A nanobody against a PadR-family protein from Bathyarchaeota

The surface that this nanobody covered was mostly helical, a patch of leucine, methionine and tyrosine side chains interspersed with lysines and acidic residues. It belonged to the transcription regulator PadR N-terminal domain-containing protein of an unclassified Candidatus Bathyarchaeota organism.

The target sequence, possibly a single domain of that protein, was: MPKPQGSCGATKMKILAIISNNGDDGQESYGYDIWRTMKESFHIYLDDKDIGNVYHHLNDLCALNYVSRDDSVPDGRCFYNVTDEGRAVKTKYSQYVEILKSGK

The starting nanobody was: EVQLVESGGGLVQAGGSLRLSCAASGSIGDVEGMGWYRQAPGKQRVVVASINSNGRTNYSNSVKGRFTISRDNAKNTVYLQMNSLKPEDTAVYYCWLLTESFDTYWGQGTQVTVSS

Structure prediction before any mutation:
Amino acid sequence: MPKPQGSCGATKMKILAIISNNGDDGQESYGYDIWRTMKESFHIYLDDKDIGNVYHHLNDLCALNYVSRDDSVPDGRCFYNVTDEGRAVKTKYSQYVEILKSGK
Amino acid sequence: EVQLVESGGGLVQAGGSLRLSCAASGSIGDVEGMGWYRQAPGKQRVVVASINSNGRTNYSNSVKGRFTISRDNAKNTVYLQMNSLKPEDTAVYYCWLLTESFDTYWGQGTQVTVSS
């Protein structure tokens, strides 16, 4: 099972913000890079085993069509984009986008 | 503070139908989306169907045309109508819910077994 129930709405919002911000900059979003940005920009203590939780959140976001997964790259990794539906809820995560932009 | 209760699972012959229900209770607030995952023995949990707050649905390719997700917003209840069931549909089916604050809740699952 993923993280304990009811625990991490902010985590999904931060993930959306990272993917949205990368897309604004023309950058691709890979799971490892999302995990690293969670640690560096949002000051969340995560060890290496916690990358699985990031993927569980990504799966949830994909299931509701807020994020799309593209597995067409030849190196076997997936990259992620915010969908039109994910952009429509930007007010829920825009504060985190501002944090990402200001930390650069 | 939110509970999800699945019902409607069981044993059914191939070609048959089942209707799953998932009722959310507790201090729910506004719901951004609800959906169903399933997990077959020895397999990863995979998406089956979802419905978001705008009413848009999403289905895995393996269930398109056979399964229909619907939602009763007044009751915070999601349904999965499963028609033309195949043995490959045998799994534990989990309801889940995403609140407007993006908190995630999961049910304990209901077993669906499709015999050949």

Residues are numbered sequentially along each chain, without an antibody numbering scheme. All structures were computed, and every verdict came from a predicted interface score rather than a measured affinity.

In the starting model, the binder's CDR3 laid F102 among the target's side chains and ran alongside target Q5 and G6. CDR1 reached target Y66 and K92, CDR2 met target A63 and E85, and the framework contributed too. Each trial altered the working design, meaning the best one up to that point, and was judged against it.

Trial 1. S50G + L98Y changed two binder loops together. In CDR2, S50 had rested against target A63 and hydrogen-bonded to its backbone, while L98 in CDR3 had leaned on target K12 and L64. The variant ranked lower, and the starting design stayed. No reliable pose emerged. A lost hydrogen bond or crowding by the tyrosine could have been responsible, but the effects could not be separated.

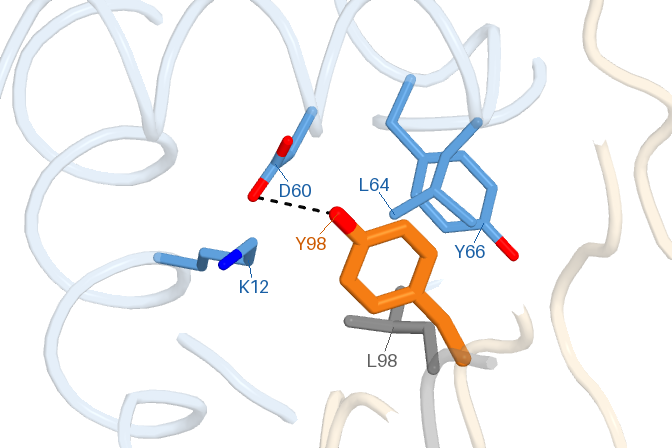
The binder's L98Y is shown with the old side chain in gray, the new one in orange, and target K12, D60, L64 and Y66 in blue. Throughout, dashed lines are the polar contacts of just the one model drawn; the text follows the consensus of the predictions, so the two can differ.

Trial 2. F102D + Y105T replaced two aromatic residues of CDR3. F102 had touched target G9, K12, M13, L16, L61, Y66 and K92, and Y105 had lain against target Q5 and G6. This was a poorer predicted binder and was set aside. It could not be placed with confidence. Burying a carboxylate among largely nonpolar atoms was a plausible cost, although Y105T may have contributed.

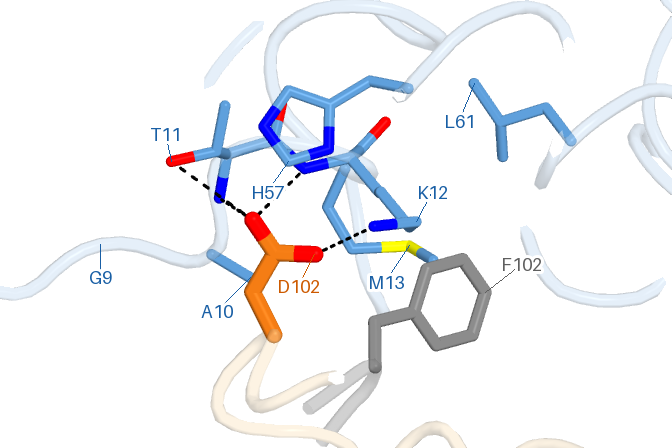
The binder's F102D is shown among target residues including G9, K12, M13 and L61.

Trial 3. L98I exchanged the CDR3 leucine that touched target K12 and L64 for its isomer. The modelled interaction became much stronger, and this became the working design. I98 lay against target D60 and L64. Elsewhere, binder N52 gained packing and a hydrogen bond to the backbone of target L64, and binder E32 settled against target Y66, while binder V47 and W96 lost contact with target A63 and L64, respectively. Branching nearer the backbone probably let the neighboring loops seat differently.

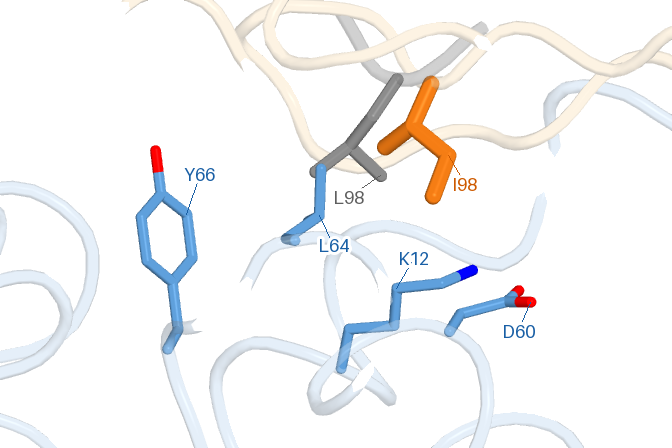
The binder's L98I is shown with target K12, D60, L64 and Y66.

Trial 4. F102M put a flexible chain in place of the CDR3 ring that sat among target G9, K12, M13, L16, L61, Y66 and K92. The ranking was essentially unchanged, so phenylalanine stayed. Methionine lost target L61 and K92 but kept the rest, including a hydrogen bond from its backbone to target K12. Another large hydrophobic residue apparently sufficed in this setting.

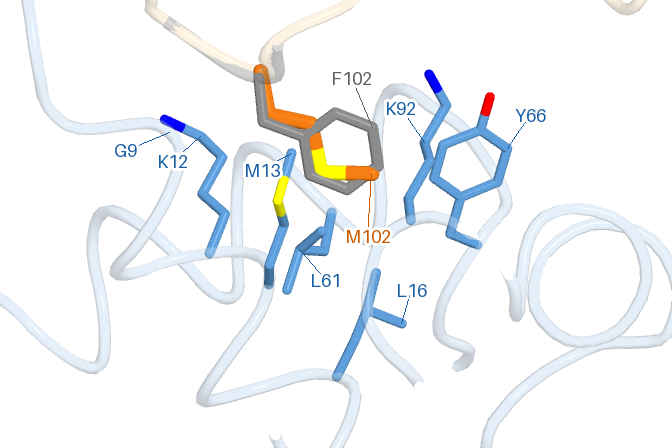
The binder's F102M is shown with target G9, K12, M13, L16, L61, Y66 and K92.

Trial 5. G33N added a side chain to a CDR1 glycine that only grazed target L64. The variant was far inferior by the score and was dropped. Its placement was uncertain. There may have been no room for asparagine, or the loop may have needed glycine's backbone freedom.

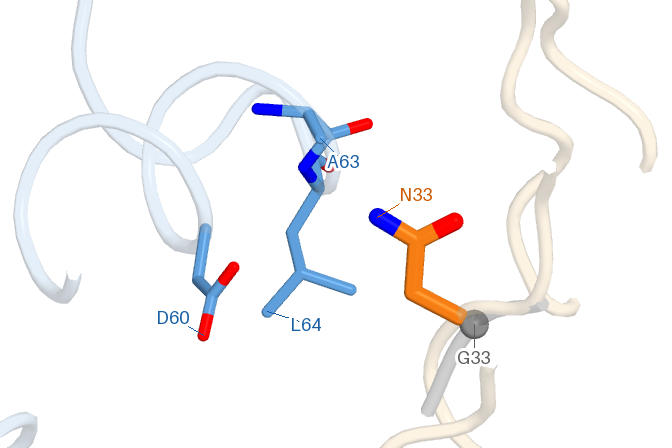
The G33N variant is laid onto the earlier design's pose, beside target D60, A63 and L64.

Trial 6. T104H replaced a CDR3 threonine that hydrogen-bonded to target K12 and D60 and, backbone to backbone, to target G6. It ranked much lower, and threonine was retained. The prediction gave no dependable arrangement. A bulky imidazole probably could not fit where the small hydroxyl had served two charged partners.

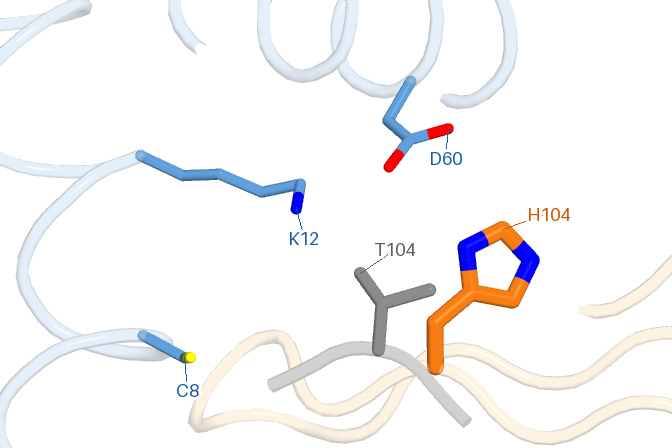
The binder's T104H is shown with target C8, K12 and D60.

Trial 7. Y105S removed a CDR3 ring that rested on target G6. Predicted binding stayed about level, and the working design was unchanged. Serine made no consistent contact, binder D103 lost its hold on target G6 and C8, and binder W106 lost a backbone hydrogen bond to target Q5. These contacts near the target's N terminus seemed to contribute little.

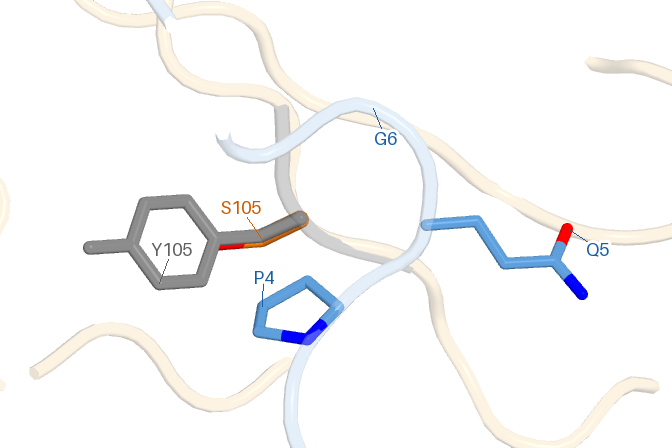
The binder's Y105S is shown with target P4, Q5 and G6.

Trial 8. N52Y enlarged a CDR2 residue that touched target L64 and hydrogen-bonded to both its backbone and target E85. The result was a better predicted binder, and the substitution was carried forward with L98I. Y52 kept the bond to L64 and lay against target Y66 and E85. The pose shifted: framework Y37 and V47 met target A63, and framework R45 formed a salt bridge with target D60, while binder E32 let go of target Y66 and K92. The broad ring and the added framework contacts presumably outweighed that loss.

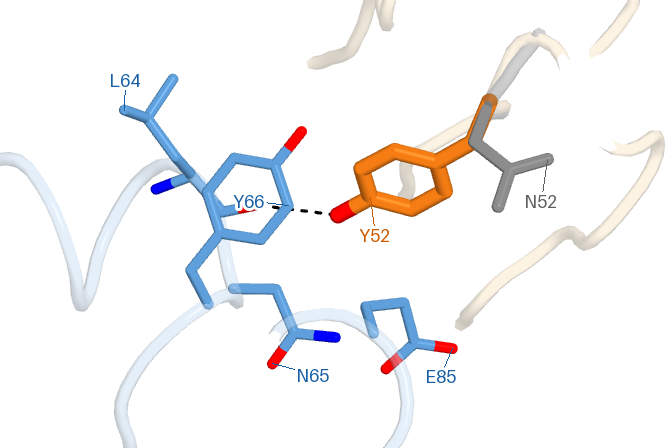
N52Y is shown with the old binder laid onto the new pose, beside target L64, N65, Y66 and E85.

Trial 9. N58E + S101Y altered a CDR2 asparagine lying against target E85 and a CDR3 serine that only brushed target G9 and M13. The modelled interaction weakened sharply, and neither substitution was kept. No pose was trustworthy. Repulsion between the new glutamate and target E85 was a reasonable suspect, but so was the tyrosine's bulk.

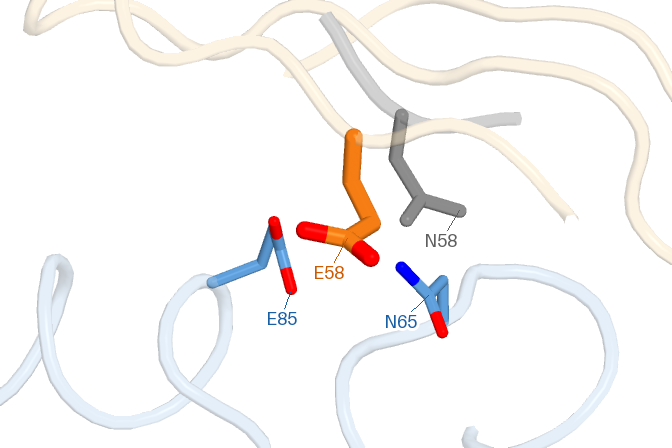
The binder's N58E is shown with target N65 and E85.

Trial 10. N58H + S101D changed the same binder residues, the one against target E85 and the other at the edge of target G9 and M13. This pair ranked higher, and both joined the working design. H58 kept the E85 contact and added packing and a hydrogen bond with target N65, whereas D101 remained marginal. The contacts suggested histidine as the source of the gain, although neither substitution was made alone.

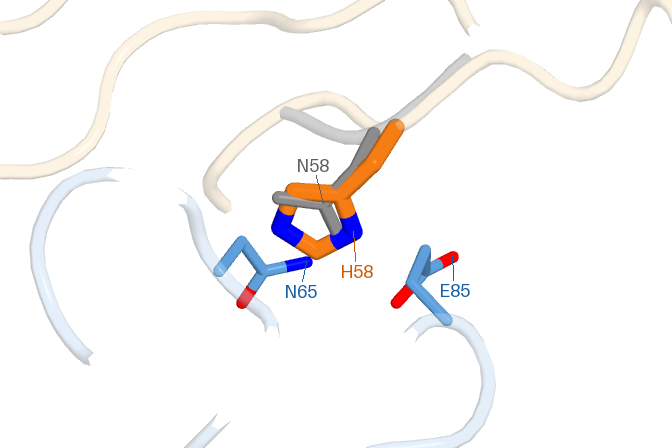
The binder's N58H is shown with target N65 and E85.

Trial 11. F102M was tried in the updated working design, where the ring touched target G9, M13, L16, Y66, V89 and K92. The variant was inferior by the score and was not adopted. Methionine missed target L16 and V89, although binder E100 gained a backbone hydrogen bond to target K92 and binder D103 engaged target G6 and G9. The same substitution had been neutral in trial 4, so the shifted pose may have depended more on the ring's shape.

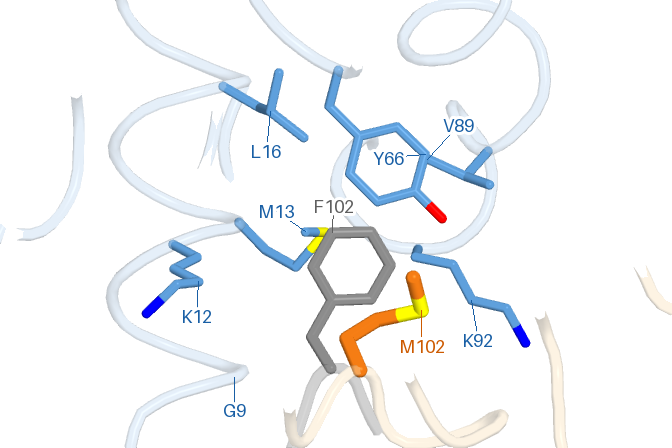
The binder's F102M is shown with target G9, K12, M13, L16, Y66, V89 and K92.

Trial 12. G29S changed a CDR1 glycine that had no lasting contact with the target. The two designs ranked about equally, and glycine stayed. Serine found no partner either, and a small side chain was probably easy to accommodate there.

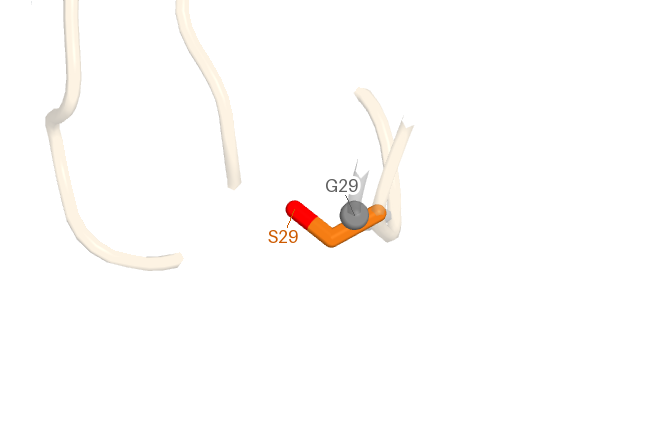
The binder's G29S is shown, with no target residue near enough to draw.

Trial 13. E100Q neutralized the CDR3 glutamate that formed a salt bridge with target K92. It gave a much poorer predicted binder and was discarded. Glutamine reached that lysine only through a backbone hydrogen bond. Because the two side chains are similar in size, the lost charge was the likely cause.

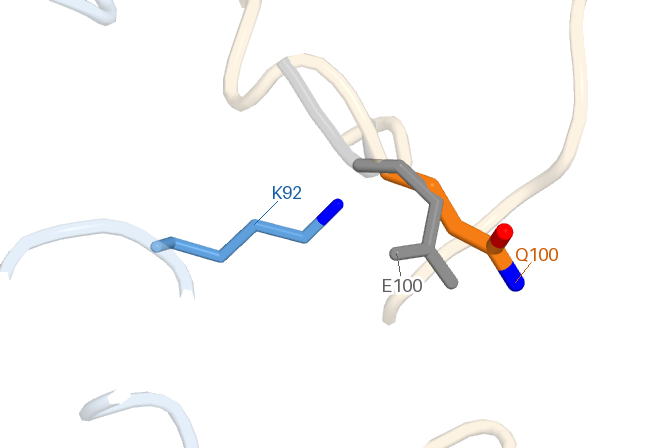
The binder's E100Q is shown with target K92.

Trial 14. F102T put a small, branched residue in place of the CDR3 ring spanning target G9, M13, L16, Y66, V89 and K92. The design ranked far lower, so phenylalanine remained. Threonine lost target L16, Y66 and V89, and was probably too short and polar to fill the site.

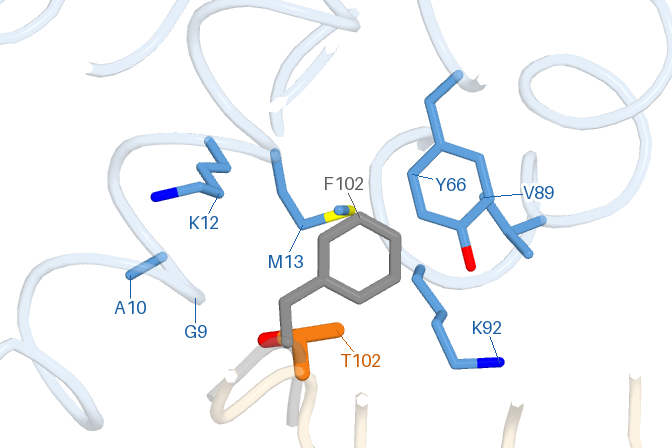
The binder's F102T is shown among target residues including G9, M13, Y66, V89 and K92.

Trial 15. D103S replaced a CDR3 aspartate that made only glancing contact with target G9. The modelled interaction grew much weaker, and the substitution was rejected. No convincing pose was found, and the aspartate's slight contact did not explain so large a drop.

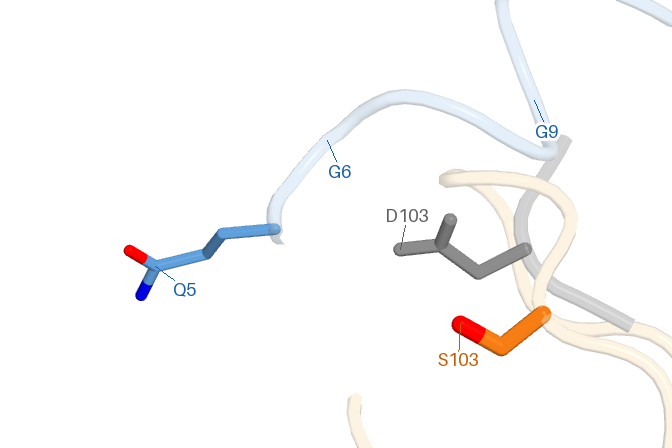
The binder's D103S is shown with target Q5, G6 and G9.

Trial 16. D30S removed a CDR1 carboxylate that had no stable partner on the target. By the score it was far inferior, and aspartate was kept. Serine had no stable partner either, so the contacts left this result unexplained.

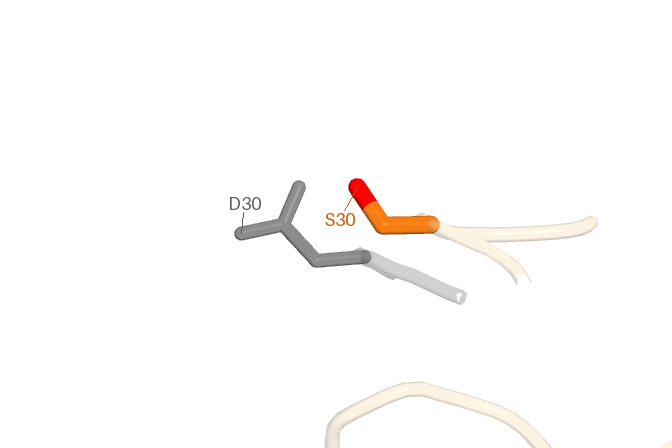
The binder's D30S is shown, with no target residue near enough to draw.

Trial 17. H58R replaced the CDR2 histidine that hydrogen-bonded to target N65 and lay against both N65 and E85. The variant ranked much lower, leaving histidine in place. Arginine still touched target E85, but formed no salt bridge and lost N65. A compact ring able to engage N65 appeared to matter more than a charge opposite to that of E85.

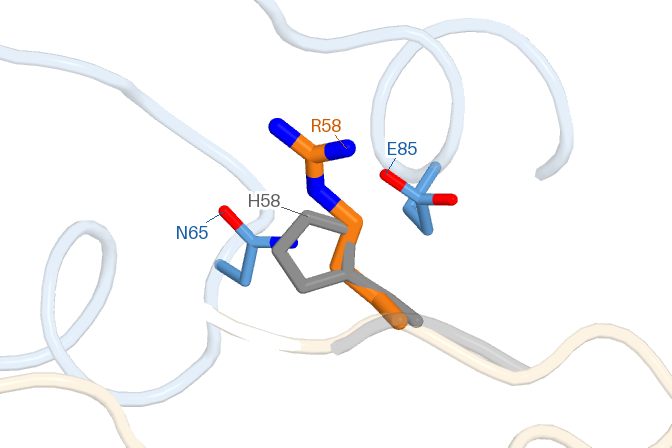
The binder's H58R is shown with target N65 and E85.

Trial 18. D103T changed the CDR3 aspartate that skimmed target G9. Predicted binding was much the same, and the working design stood. Threonine rested against target G6. The negative charge was therefore apparently dispensable, and threonine's extra methyl group may have supplied packing or a loop shape that serine could not.

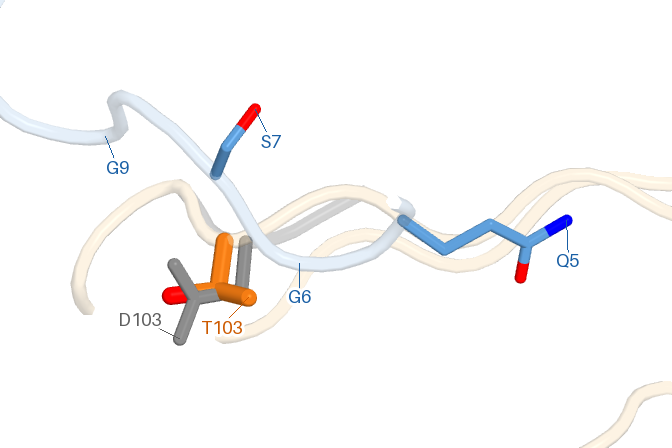
The binder's D103T is shown with target Q5, G6, S7 and G9.

The best design overall carried L98I + N52Y + N58H + S101D. It ranked far above the starting nanobody, and its interface was predicted with confidence.

Its sequence was: EVQLVESGGGLVQAGGSLRLSCAASGSIGDVEGMGWYRQAPGKQRVVVASIYSNGRTHYSNSVKGRFTISRDNAKNTVYLQMNSLKPEDTAVYYCWLITEDFDTYWGQGTQVTVSS

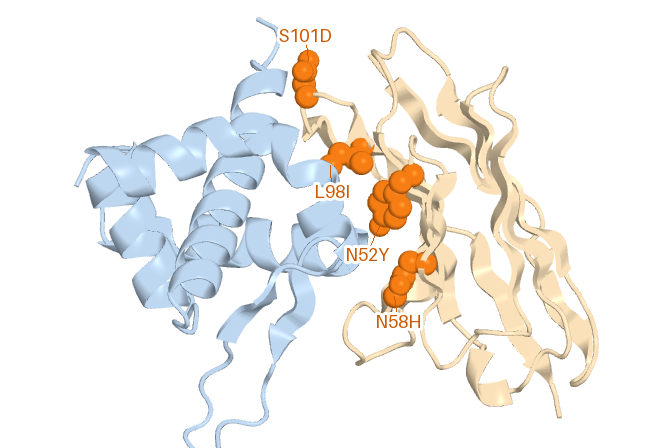
The whole final complex is shown with the target in pale blue, the binder in pale orange, and side chains that differ from the start as orange spheres.

For a binder to this surface, the predictions favored a hydrophobic center with well-matched polar contacts around it. In CDR3, that meant phenylalanine at 102 against target M13, L16, Y66 and V89, isoleucine at 98 beside target Y66, a compact threonine at 104, and a negative charge at 100 facing target K92. In CDR2, they favored tyrosine at 52 across target L64, Y66 and E85, and histidine at 58 bonded to target N65. The final model also had salt bridges from binder R45 and R56 to target D60 and E85, respectively, and framework packing around target A63, though those binder residues were never varied.

The predictions disfavored small polar residues at binder position 102, asparagine in place of G33, histidine at 104, arginine at 58 and glutamine at 100. Serine was tolerated at binder positions 29 and 105 but was costly at 30 and 103, so sparse contact with the target did not mean that a position was free to change.